Interviewer: The target is an Xaa-Pro dipeptidyl-peptidase-like domain-containing protein.

Its sequence: MTKSQRNISFTNGDITLEGVLHLPNDGDSLPAVVICHPHPRHGGDMDNAVVSALVRYLGEAGIAALRFNFRGVGLSEGSFDEGSGEISDAVEALSFLSLQDEVDPSRIGLAGYSFGAAVALIASTYGEVTQAIASIACPSRVFNEMGAHEMLHPKLLICGEFDHDFPAAQFGFLAKRFSDPKQIELIQGADHFFANSLDVIGELTGNFFQEWLCQQYQGKVQ

The starting minibinder: SIAEETRALFDLIKDKMDPEDAKLFEKELKNYEDSDEDLDEQYEFLLETLIEVMEDLIEEEEENNQ

Predicted complex (target, then binder):
Amino acid sequence: MTKSQRNISFTNGDITLEGVLHLPNDGDSLPAVVICHPHPRHGGDMDNAVVSALVRYLGEAGIAALRFNFRGVGLSEGSFDEGSGEISDAVEALSFLSLQDEVDPSRIGLAGYSFGAAVALIASTYGEVTQAIASIACPSRVFNEMGAHEMLHPKLLICGEFDHDFPAAQFGFLAKRFSDPKQIELIQGADHFFANSLDVIGELTGNFFQEWLCQQYQGKVQ
Amino acid sequence: SIAEETRALFDLIKDKMDPEDAKLFEKELKNYEDSDEDLDEQYEFLLETLIEVMEDLIEEEEENNQ
Repeated sequence: MTKSQRNISFTNGDITLEGVLHLPNDGDSLPAVVICHPHPRHGGDMDNAVVSALVRYLGEAGIAALRFNFRGVGLSEGSFDEGSGEISDAVEALSFLSLQDEVDPSRIGLAGYSFGAAVALIASTYGEVTQAIASIACPSRVFNEMGAHEMLHPKLLICGEFDHDFPAAQFGFLAKRFSDPKQIELIQGADHFFANSLDVIGELTGNFFQEWLCQQYQGKVQ
Repeated sequence: SIAEETRALFDLIKDKMDPEDAKLFEKELKNYEDSDEDLDEQYEFLLETLIEVMEDLIEEEEENNQ
């Protein structure tokens, strides 16, 4: 099995966004995940350590990954738009990924970290492309709002035990409000940055998407 | 203080909360109370959450009592 990657670009309205499509093998109907990076002020771009860990563990699970830079980041055109434009960018990234020859458009997931988690949760409500969602250290206010939505696709919800921007007790309470199916993970010893837990969150995320994008159930007759 | 308000509200409702939620809140409050850091913002997050818990408990009681 031969891993590969290629630089890609796609448009959103009048702007062009840059990214990297990672292919875990030579397959031609792969499950795939778009990964949304954190806020630029926290070192946020597609090369972020959490983003890179997700790419690695998705690849080990046989899942393609698209990491991309939001508007105004790196070589992506435009400027930071306080969430609204970035949600649109994620929706276009999903559309782009669904049209790739190597990708099965019925098996696409969406993941994000910090600001990117907020974008991912919101963008997952647009259209029918997203089949499973992973949220890592989402800002508490967006997380609370999204918990009130009826979100029927599987959700992985991760936060660090010592994340000062989202206390563990608050996370535990609010995560229960999300509709099933959901998987709630509070990472022991981790803060907002997961410096010593990148393998843990990568493995959790890879296993989650493998279950929901790769598994064929006999009981799932539809 | 917000620390005192948060502890007071938690102590008021903790016996009616989901036991796992109460354990997490108690652990976190003890960690904050033992810290020398300025945690006012973190206490605000916890207090807001406890107010929501209290509102949920009141709503459940009203529904059960008709």

Designer: All structures and changes in binding here are computed predictions, not measurements.

Interviewer: What does the first trial, E28M, do?

Designer: It is predicted to be very harmful. In binder helix 2, Glu28 lies against target Pro167 and Ala168 and hydrogen-bonds to the backbone of Ala168 and Ala169. Methionine is a poor hydrogen-bond partner, which may be why no reliable binding pose emerges.

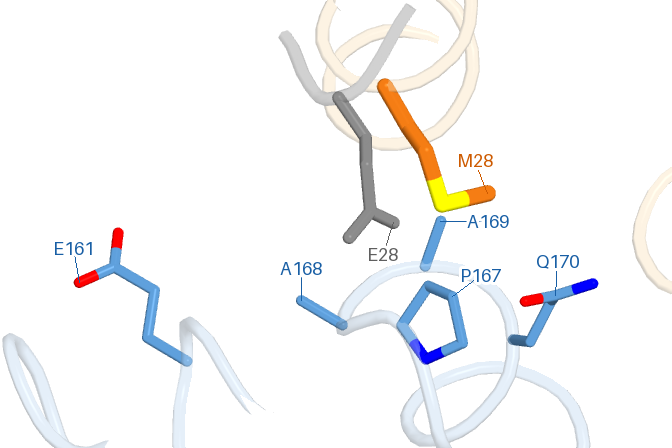
E28M near target Pro167, Ala168 and Ala169, with the old side chain gray, the new one orange and target residues blue. Throughout, dashed lines are the polar contacts of just the one model drawn; only those that persist from model to model count as bonds in the text.

Interviewer: And L24Y?

Designer: That mutation is predicted to be harmful. Binder Leu24, also in helix 2, rests on target Ala169, while tyrosine leaves the binder's placement uncertain. The ring may be too bulky there.

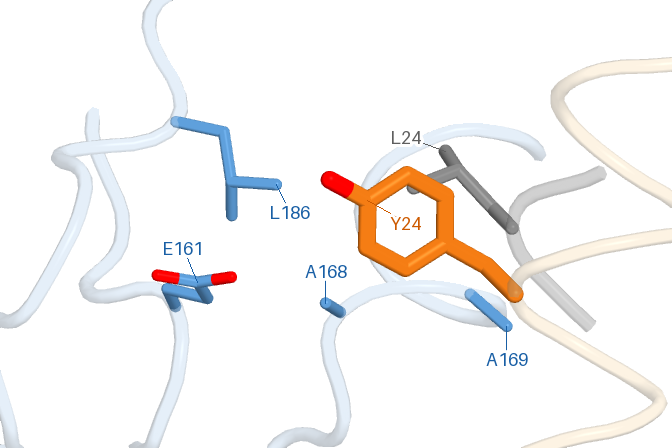
L24Y beside target Ala168, Ala169 and Leu186.

Interviewer: What about N31Y with V53A?

Designer: The pair is predicted to be very helpful, and this variant becomes the incumbent, the best design so far. Binder Asn31 only grazes target Phe162, whereas Tyr31 packs against it, plausibly a good aromatic match. In binder helix 3, Ala53 keeps valine's contact with target Phe173, and elsewhere binder Leu24 gains target Leu186. Neither mutation can be credited alone.

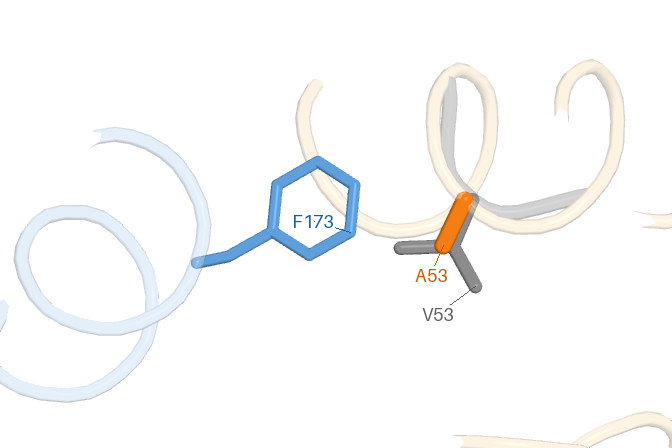
V53A beside target Phe173.

Interviewer: How do L46F and T49W fare?

Designer: Together they are predicted to be severely harmful. In binder helix 3, Leu46 sits on target Pro167, and Thr49 on target Gln170 and Phe173. The variant has no convincing pose, perhaps because larger rings crowd this face.

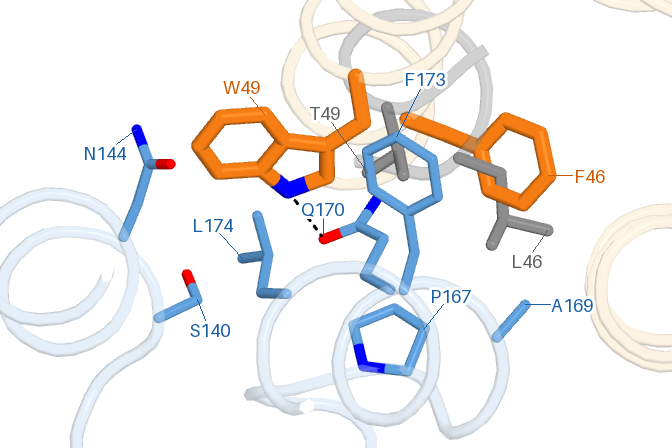
L46F and T49W near target Pro167, Gln170 and Phe173.

Interviewer: What happens with E28T?

Designer: It is predicted to be harmless, with no real gain, so the incumbent keeps Glu28. Threonine gives up target Pro167 and Ala168, but touches Ala169 and still hydrogen-bonds to its backbone. Binder Asp56 also gains a salt bridge to target Arg177. A hydroxyl apparently can stand in for the carboxylate.

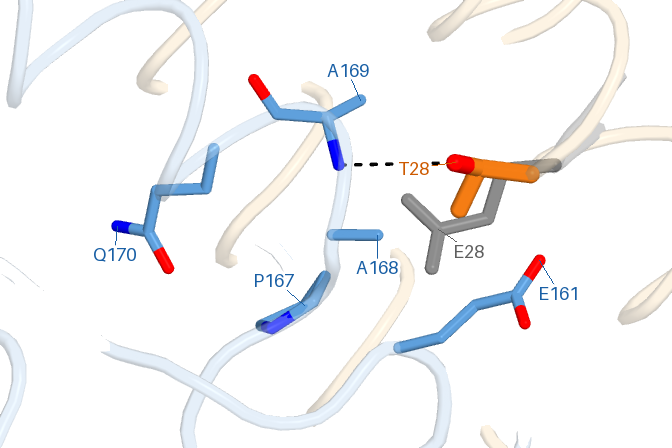
E28T near target Pro167, Ala168 and Ala169.

Interviewer: And E28G?

Designer: Glycine is predicted to be very harmful. It removes the side chain that bonds to the backbone of target Ala168 and Ala169, and no dependable pose remains. Its flexibility might also weaken helix 2.

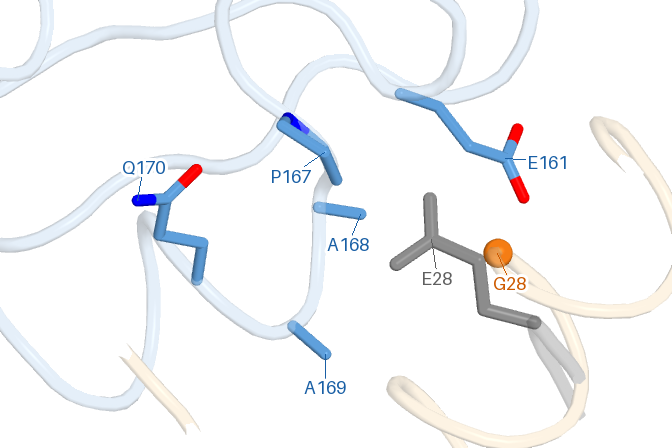
E28G near target Pro167, Ala168 and Ala169.

Interviewer: What of L24K plus A53K?

Designer: This trial is predicted to be strongly harmful. Binder Leu24 covers target Ala168, Ala169 and Leu186, while binder Ala53 meets target Phe173. With lysines, the binder cannot be placed confidently. Burying charge against either nonpolar patch is probably costly.

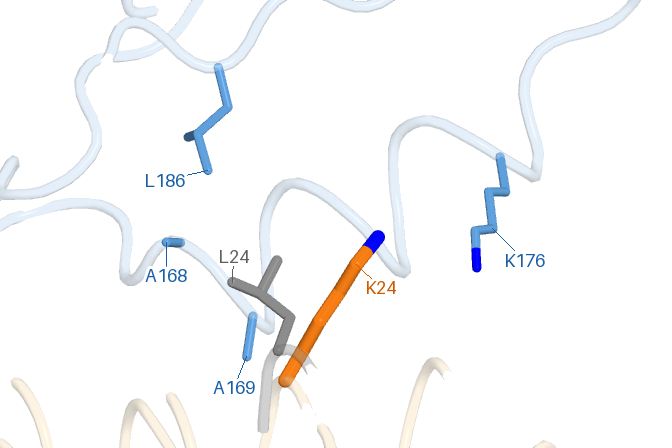
L24K near target Ala168, Ala169 and Leu186.

Interviewer: How about D21H and T49S?

Designer: They are predicted to be very harmful. Binder Asp21 touches target Phe173 and forms a salt bridge with Lys176, while binder Thr49 contacts target Gln170 and Phe173. Losing the negative charge, threonine's methyl group or both could explain why the pose becomes uncertain.

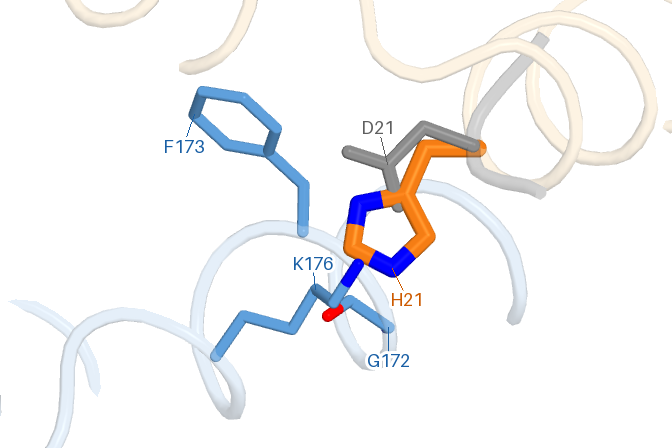
D21H near target Gly172, Phe173 and Lys176.

Interviewer: What comes of K16Y with E52L?

Designer: The combination is predicted to be harmful. Position 16, in binder helix 1, has no lasting target contact either way. Binder Glu52, in helix 3, hydrogen-bonds to target Asn144 and pairs with Arg177, whereas leucine merely brushes those residues, Phe173 and Leu174. Binder Asp56 gains the Arg177 salt bridge, but Leu24 loses target Leu186. Polar bonds seem traded for little packing, though K16Y may contribute.

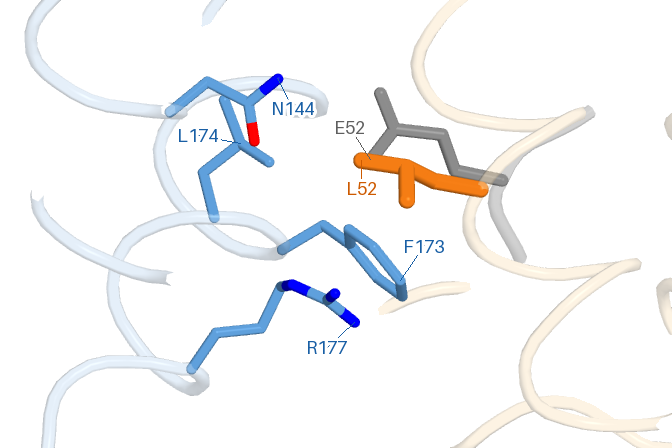
E52L among target Asn144, Phe173, Leu174 and Arg177.

Interviewer: How does E28W with E52N fare?

Designer: That pair is predicted to be severely harmful. Tryptophan cannot reproduce binder Glu28's bonds to the backbone of target Ala168 and Ala169, and asparagine lacks the charge with which binder Glu52 pairs with target Arg177. Either loss might account for the lack of a credible pose.

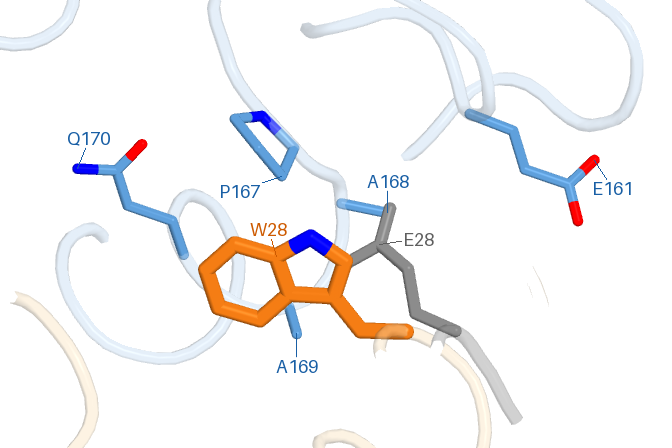
E28W, laid onto the earlier design's pose, near target Pro167, Ala168 and Ala169.

Interviewer: And E52M?

Designer: Methionine is predicted to be helpful and joins N31Y and V53A in the incumbent. It exchanges glutamate's polar bonds for packing against target Phe173, Leu174 and Arg177, while binder Asp56 pairs with Arg177. The leucine variant has that salt bridge too, so the benefit more likely reflects methionine's longer, flexible reach.

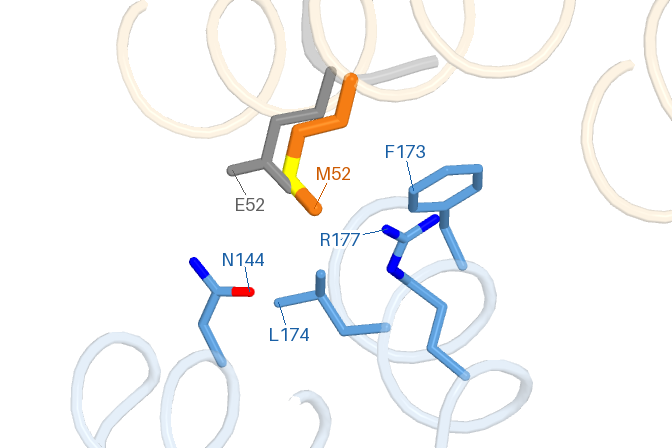
E52M among target Asn144, Phe173, Leu174 and Arg177.

Interviewer: What do Y32Q and A53S do?

Designer: They are predicted to be very harmful. Binder Tyr32, in helix 2, lightly touches target Pro167, and binder Ala53 rests on target Phe173. The more polar pair yields no trustworthy pose, possibly because it suits those nonpolar rings poorly.

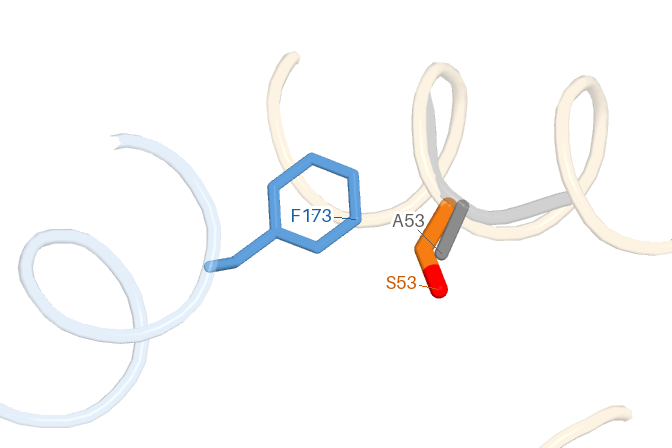
A53S beside target Phe173.

Interviewer: And D21G with D56P?

Designer: That is predicted to be strongly harmful. The binder loses these aspartates' salt bridges to target Lys176 and Arg177, and its placement becomes unclear. Glycine and proline could also disrupt helices 2 and 3.

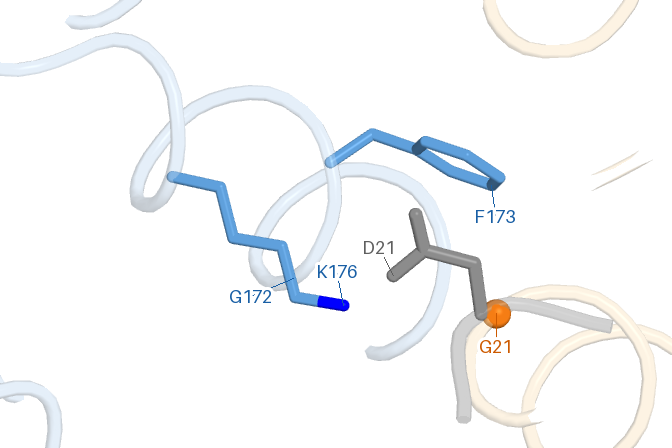
D21G near target Gly172, Phe173 and Lys176.

Interviewer: How does D21P with Y32A turn out?

Designer: These mutations are predicted to be very harmful. Proline removes a charge facing target Lys176, and alanine removes the ring near target Pro167. No reliable pose results, and strain in helix 2 may play a part.

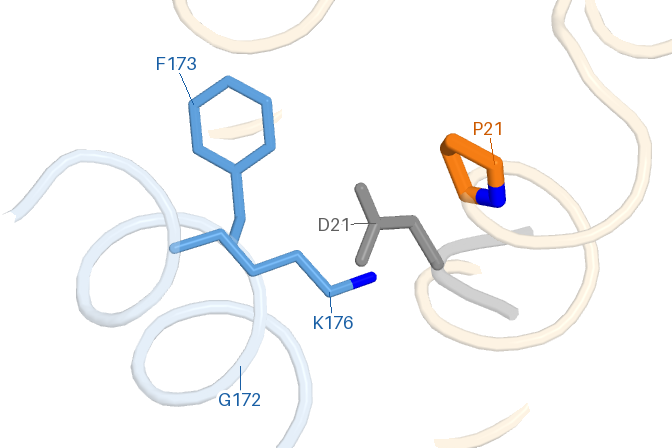
D21P, laid onto the earlier design's pose, near target Phe173 and Lys176.

Interviewer: What about E28T with F45K?

Designer: The pair is predicted to be helpful, and both enter the incumbent. Binder Thr28 again holds target Ala169. Binder Phe45, in helix 3, lies against target Asp165, Pro167 and Gln170; lysine keeps the latter two contacts and hydrogen-bonds to target Ser140 and the Asp165 backbone. Binder Tyr32 settles onto target Pro167 and binder Gln42 adds a bond to target His164, while binder Thr49 loses Gln170. Since E28T alone is neutral in an earlier incumbent, F45K probably drives the gain, though the two may cooperate.

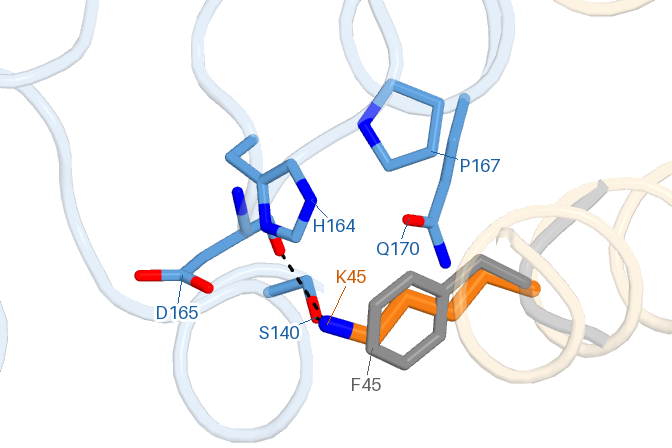
F45K near target Ser140, Asp165, Pro167 and Gln170.

Interviewer: And Y32W with Q42S?

Designer: This trial is predicted to be very harmful. Binder Trp32 still meets target Pro167. Binder Ser42 keeps the bond to the backbone of target His164, but loses glutamine's bond to its side chain and the Pro167 contact. Binder Thr28 stops packing against target Ala169, and binder Lys45 loses target Ser140 and Gln170. Serine may be too short, or tryptophan may shift the fit.

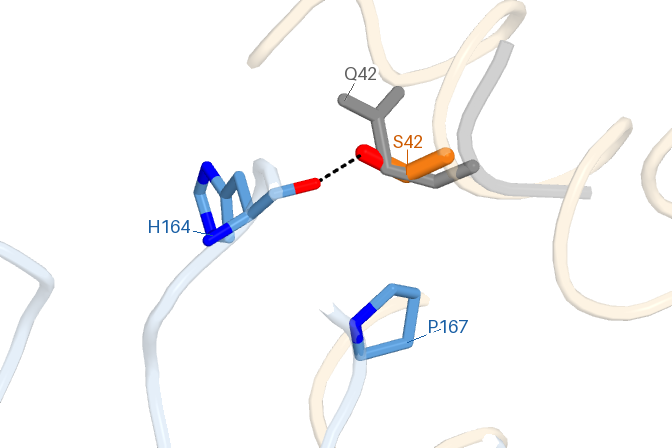
Q42S near target His164 and Pro167.

Interviewer: Which design is best overall?

Designer: The one carrying E28T, N31Y, F45K, E52M and V53A, which is predicted to bind far better than the start.

Its sequence: SIAEETRALFDLIKDKMDPEDAKLFEKTLKYYEDSDEDLDEQYEKLLETLIMAMEDLIEEEEENNQ

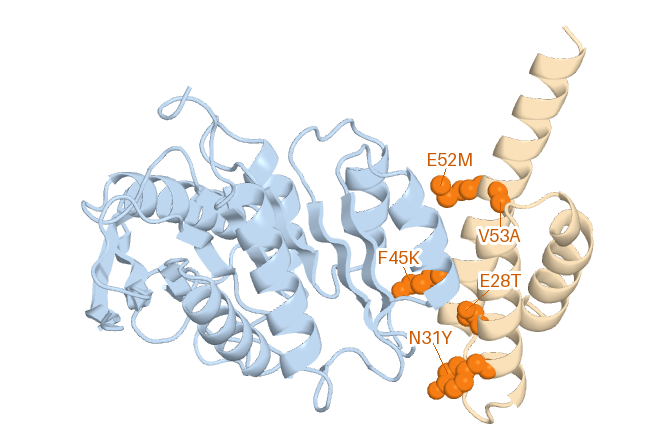
The final complex, with the target pale blue, the binder pale orange and side chains that differ from the start as orange spheres.

Interviewer: What does this target want from a binder?

Designer: The predictions favor nonpolar packing edged by polar bonds. Binder Leu24 covers target Ala168, Ala169 and Leu186, and binder Tyr31 offers a ring to target Phe162. Binder Tyr32 and Leu46 meet target Pro167, while the binder's compact Thr49 and Ala53 and flexible Met52 gather on target Phe173.

They also favor a hydrogen-bonding glutamate or threonine at binder position 28 for the target's Ala169 backbone, glutamine at 42 for target His164, and lysine at 45 for target Ser140 and Asp165. Binder acids at 18, 20 and 21 pair with target Lys176, and one at 56 with target Arg177.

They disfavor methionine or glycine at 28 and tyrosine at 24. Less certainly, since these mutations come in pairs, they disfavor charge on the nonpolar patches, large rings at 46 and 49, losing binder Asp21, Tyr32 or Gln42, and proline in the binding helices.